Scientist: The target is the Reyvirus tail terminator, or possibly one domain of it: MSPTLAKQLATAQAEVARIERLMASDNYPVGTVVVPDLHADQVVIRKVRMVHDMYSFPSVPTSSYPVWVVQWLDFSCKSFPSLAAAMDSEFRGLDFTVIHEPSLEIPF

The starting design is an 84-residue minibinder: MKEVKELHKKYQIKNLKELRKYVKDVEKLMKEGIVKKLEVEFAALTDEKYKDRILVDINEYVKEDGKIYRLNSLLNVKKKEENQ

In silico complex, binder last:
Amino acid sequence: MSPTLAKQLATAQAEVARIERLMASDNYPVGTVVVPDLHADQVVIRKVRMVHDMYSFPSVPTSSYPVWVVQWLDFSCKSFPSLAAAMDSEFRGLDFTVIHEPSLEIPF
Amino acid sequence: MKEVKELHKKYQIKNLKELRKYVKDVEKLMKEGIVKKLEVEFAALTDEKYKDRILVDINEYVKEDGKIYRLNSLLNVKKKEENQ
């Protein structure tokens, strides 16, 4: 195999692995915190449970759903339905690292 | 609520020194009765390449119209100020 084709194959394998990790992140528990592998000094991305009230009366059960919140050091944030969406929007092409896993004392 | 969000716009919490400055400004809002409670909690990061950083979980509790609202932020800050 030529050196150029070998490098191309390694790059494609790394991209597949990155995508597989992003798909697997859908199963991370609420409270998981990750950072992008670049710009990790500027941001965290946290899986939280968002509460959505159905607004019909007299009552509809409150539902909740997981979202990923990108949080910057200036308190600004953006919510996304998946880690893949967050990474594609704010950190396209980057991989990520898990820096905190939830425990019994989970922050909200 | 507005007062806390305006305060957020003035800060980029890069390190613990900036966090202390932010906390002092929140304490002023607490003396004014705008902020009822401030909670700051710390957690270590699990990856060796980030051992110089710490997670800061910040909650500001603001009373408005008879209800208490919680503003939550999670920040990844450097333990020591950077030379710049």

How does it sit?

Colleague: Binder H8, I13, Y22, I58, S73 and L75 surround target F75. The binder's loop around T46 lies along target I99, and binder L74 rests on target V33, V44 and R46. All structures and binding effects here are computed, not measured, and may be mistaken.

Scientist: In the first round, is the effect of R to Q at position 53 on affinity positive, negative, or null?

Colleague: Strongly negative, as predicted, with no reliable pose. Binder R53 lies against target D41 and hydrogen-bonds to its backbone. Shorter, neutral glutamine may lack the reach and charge for that acidic spot.

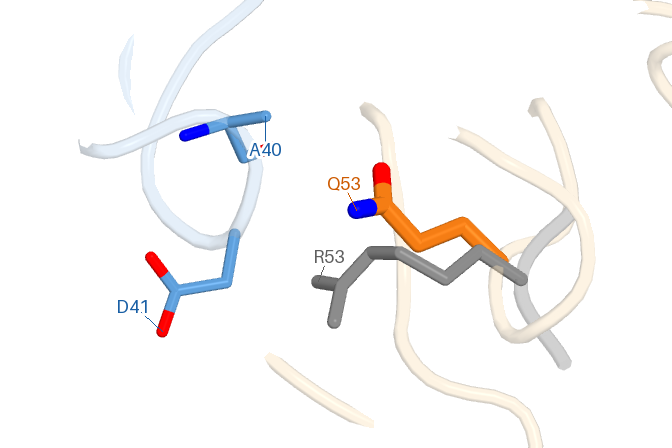
R to Q at position 53 near target A40 and D41, with the old side chain gray, the new orange and the target blue. Dashes in these pictures mark polar contacts in a single prediction; some don't hold up in repeat predictions, and the text doesn't count them.

Scientist: Does S to E at position 73 make it bind better?

Colleague: No, predicted binding is far worse, and the placement becomes uncertain. Binder S73 touches target F75, where a larger, charged side chain probably fits poorly.

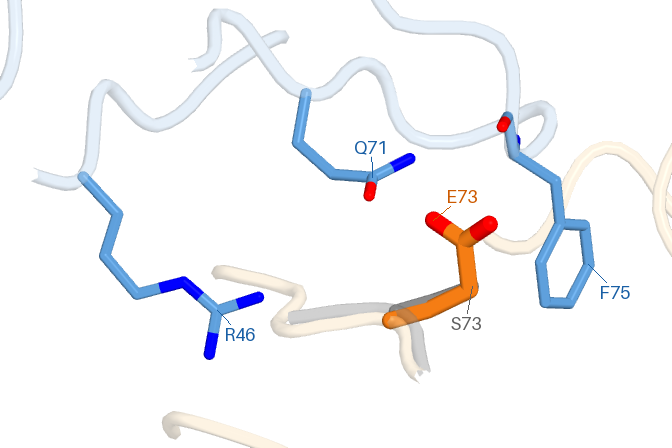
S to E at position 73, with target R46, Q71 and F75.

Scientist: Does binding survive H to D at position 8 intact?

Colleague: No, it is predicted to weaken sharply, leaving no dependable pose. Binder H8 leans on target F75. Aspartate removes that ring and may repel nearby target D74.

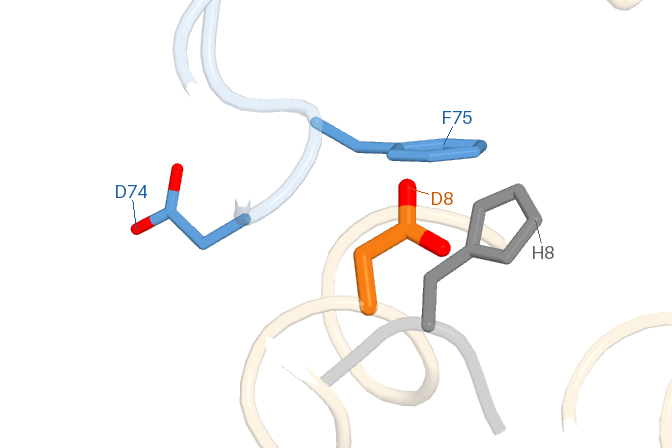
H to D at position 8, with target D74 and F75.

Scientist: Will L to V at position 45 let the binder engage more strongly?

Colleague: Yes, more strongly in the prediction, so this becomes the baseline. Both residues touch target I99. Binder Y50 gains target T97 and binder L55 gains target V33, while binder T46 packs less on target I99. Smaller valine may let the loop settle differently.

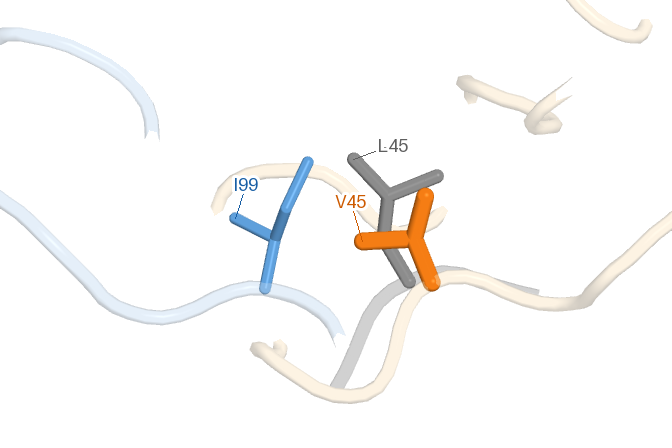
L to V at position 45, with target I99.

Scientist: What is the effect of Q to E at position 12, I to V at 13, I to K at 34 and Y to N at 50?

Colleague: Predicted to be very negative, with no trustworthy pose. Binder Q12 and I13 contact target L73, while binder I34 has no lasting contact. Losing binder Y50's broad cover of target V35, A40, T97 and I99 could be costly, but no replacement is isolated.

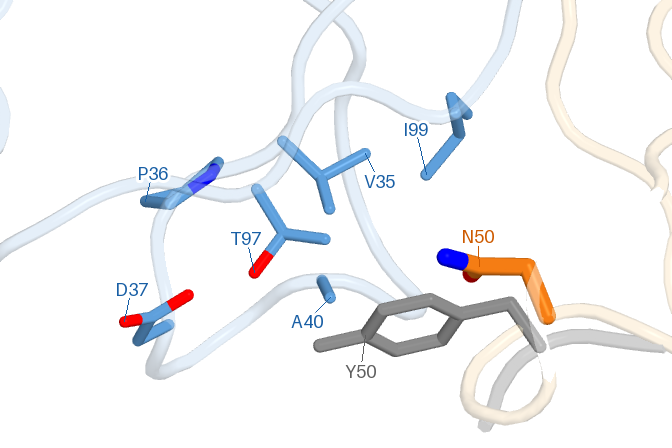
Y to N at position 50, with target V35, A40, T97 and I99.

Scientist: Do E to Y at position 60 and Y to E at 69 improve binding?

Colleague: No, modelled binding is much worse. Binder Y60 packs against target F75, which glutamate only grazes, and binder E69 brushes target Y55. But binder I58 loses target F75, and binder L75 loses target Q71 and L73. The new ring may displace useful neighbours.

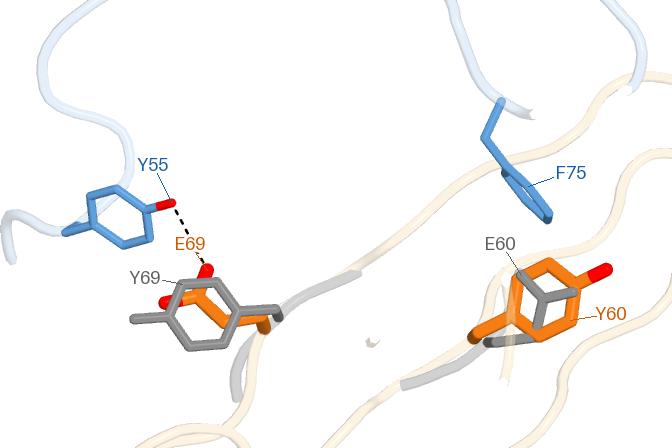
E to Y at position 60 and Y to E at 69, with target Y55 and F75.

Scientist: Does binding survive N to L at position 76?

Colleague: Yes, predicted binding is about unchanged, so the baseline stays. Leucine keeps target V44 and trades a hydrogen bond to target A40's backbone for contact with target I99, apparently an even exchange.

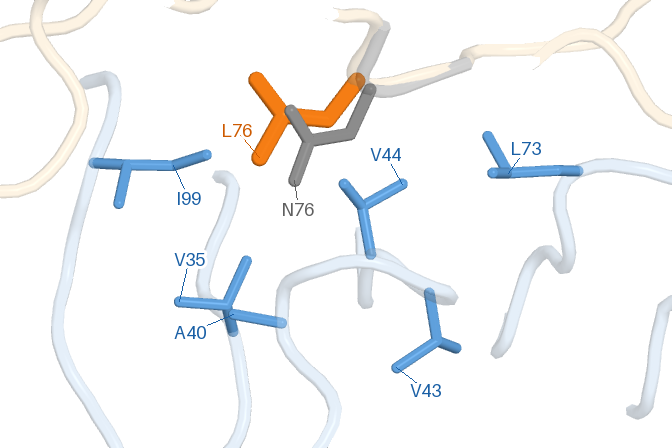
N to L at position 76, with target A40, V44 and I99.

Scientist: Will that replacement plus L to M at position 75 strengthen engagement?

Colleague: Yes, by prediction, and both enter the baseline. Binder M75 keeps target L73 and F75 but drops Q71. Binder L76 rests on target I99, as binder T46 does again. Since L76 alone is neutral, flexible methionine seems to help in this pairing, though the contacts don't show why.

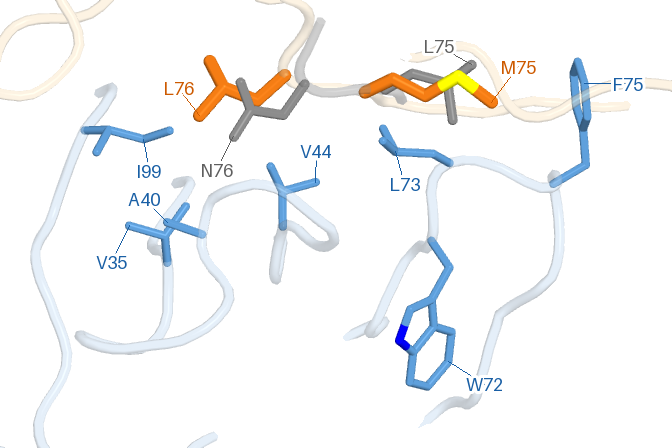
L to M at position 75 and N to L at 76, with target L73, F75 and I99.

Scientist: What is the effect of H to F at position 8, I to W at 13, L to Q at 74 and L to I at 76?

Colleague: Heavily negative in the prediction, with no convincing placement. Polar glutamine may poorly replace binder L74 against target V33 and V44, and tryptophan may crowd target F75. The causes can't be separated.

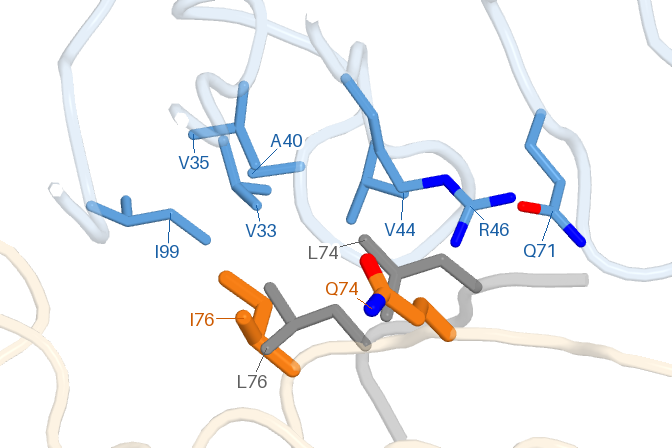
L to Q at position 74 and L to I at 76, with target V33, V44, R46 and I99.

Scientist: Does it bind better with H to K at position 8, Q to E at 12, A to F at 43 and V to I at 45?

Colleague: No, expected binding falls steeply and the pose is unreliable. The original residues touch target F75, L73, H100 (faintly) and I99, respectively. Losing binder H8 is again a suspect, as is placing acidic E12 near target D74.

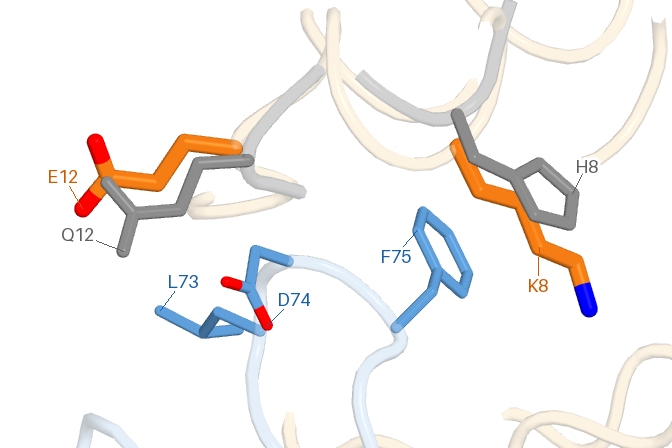
H to K at position 8 and Q to E at 12, with target L73, D74 and F75.

Scientist: Does binding survive H to F at position 8 with Y to I at 50?

Colleague: No, it weakens greatly in the model, with no settled pose. Isoleucine may not span target V35, A40 and I99 as tyrosine does, or phenylalanine may not substitute for histidine beside target F75.

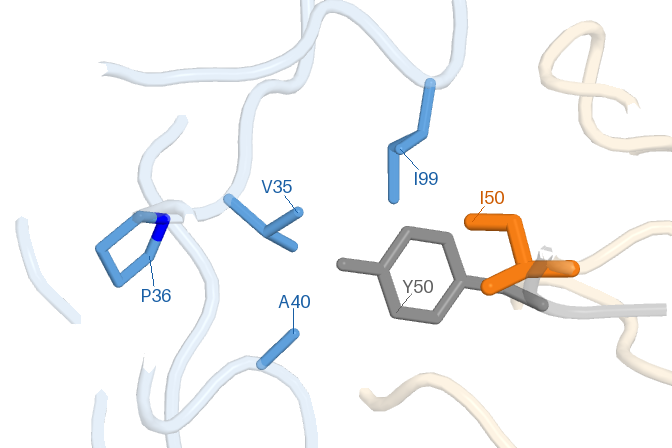
Y to I at position 50, with target V35, P36, A40 and I99.

Scientist: Will M to H at position 75 make it engage more strongly?

Colleague: No, about as strongly by prediction, so methionine stays. Histidine keeps target F75 but loses L73, and binder I13 loses its backbone bond there. Binder L76 gaining target V44 may partly compensate.

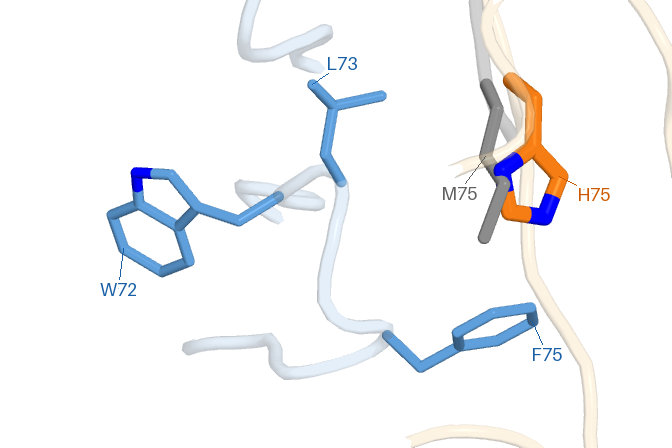
M to H at position 75, with target W72, L73 and F75.

Scientist: What is the effect of I to E at position 13 with R to N at 53?

Colleague: Predicted to be strongly negative. The pose shifts, binder E13 no longer holds target L73 or F75, and binder N53 leaves target D41. This fits the earlier suggestion that arginine matters, though the new charge may also hurt.

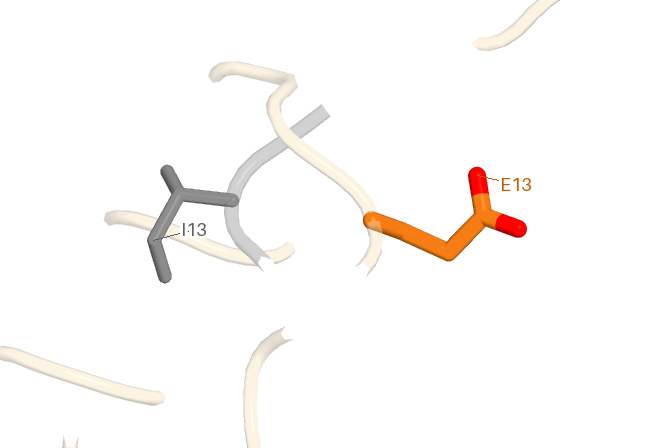
I to E at position 13, with the old binder laid onto the new pose.

Scientist: Do L to F at position 55 and L to A at 74 help binding?

Colleague: No, computed binding is far worse. Binder F55 keeps target V33 but swaps I99 and H100 for R46. Binder A74 only skims target V44, R46 and Q71, probably leaving leucine's space underfilled.

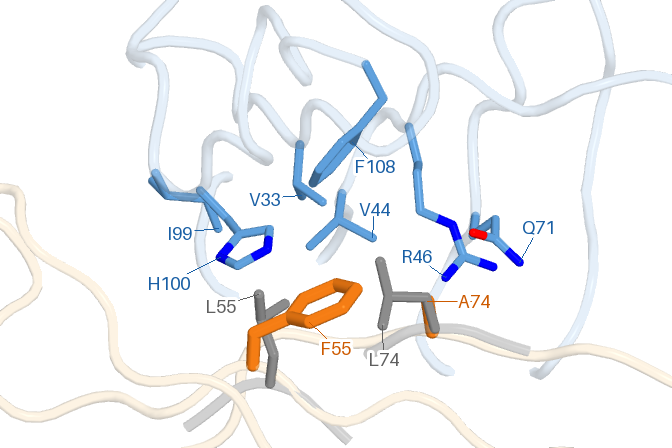
L to F at position 55 and L to A at 74, with target V33, V44, R46, I99 and H100.

Scientist: Does binding survive T to L at position 46?

Colleague: Yes, it is predicted to stay about level, and the baseline stands. Leucine loses both of threonine's hydrogen bonds to target I99's backbone and hardly touches that residue. The contacts don't explain this tolerance.

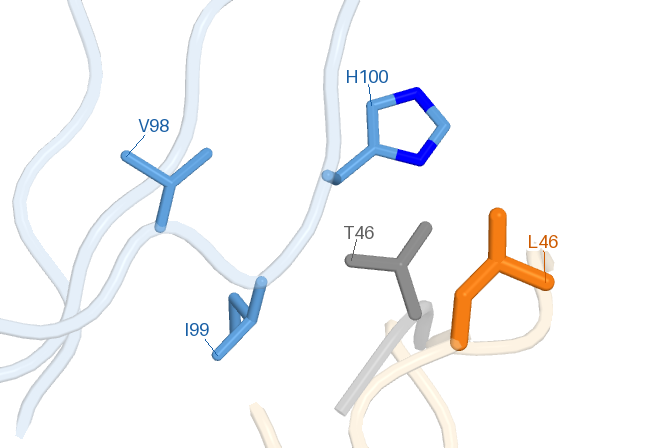
T to L at position 46, with target V98, I99 and H100.

Scientist: Will A to G at position 44 tighten engagement?

Colleague: No, predicted strength is similar, so alanine stays. Alanine grazes target H100, while glycine's backbone hydrogen-bonds to it. Added flexibility may offset that gain.

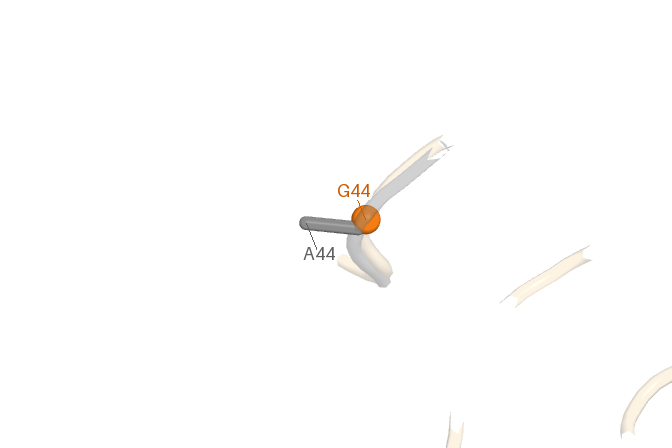
A to G at position 44.

Scientist: What is the effect of Y to E at position 11, A to Y at 43, A to P at 44 and S to A at 73?

Colleague: Positive, by prediction, and all four join the baseline. Binder Y43 and P44 pack against target H100, which the alanines only brush, and P44's backbone hydrogen-bonds to it. Binder A73 keeps target F75, while binder E11 gives up tyrosine's faint contacts. Around target F75, binder I58 returns as I13 and Y22 withdraw. Covering target H100 plausibly helps, but no replacement earns individual credit.

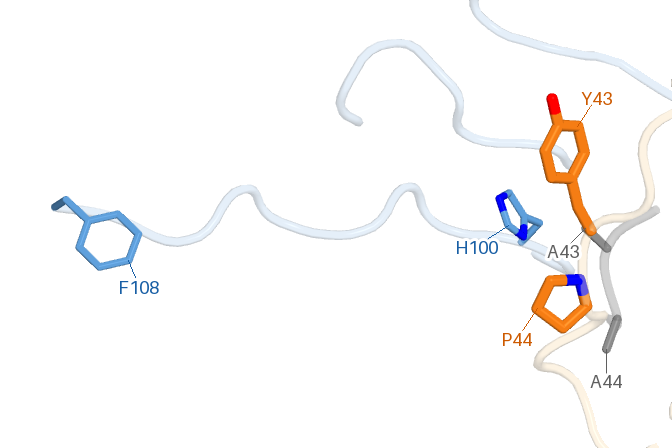
A to Y at position 43 and A to P at 44, with target H100 and F108.

Scientist: Which design is best overall?

Colleague: That last one, predicted to bind far better than the start, with a confidently modelled interface: MKEVKELHKKEQIKNLKELRKYVKDVEKLMKEGIVKKLEVEFYPVTDEKYKDRILVDINEYVKEDGKIYRLNALMLVKKKEENQ

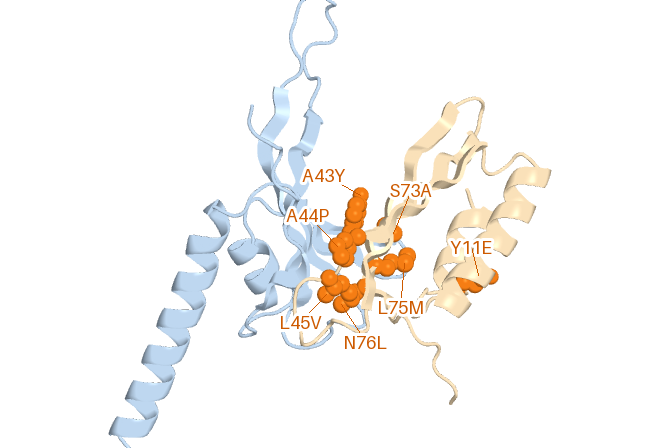
The final complex, with the target pale blue, the binder pale orange and changed side chains as orange spheres.

Scientist: So what does this target want from a binder?

Colleague: Around target L73 and F75, the predictions favor binder H8, a small uncharged residue at 73, and methionine or histidine at 75 alongside L76. Across target V33, V35, V44 and I99, they favor hydrophobic cover from binder Y50, L55 and L74, with compact valine at 45, although those first three only change in combinations. Binder Y43 and P44 appear to suit target H100, and binder D57 and N72 give target R46 polar partners.

The predictions favor keeping binder R53, even though it makes no steady contact in the final model. They disfavor acidic residues at binder positions 8 and 73 and, less certainly, smaller or more polar ones at 50 and 74.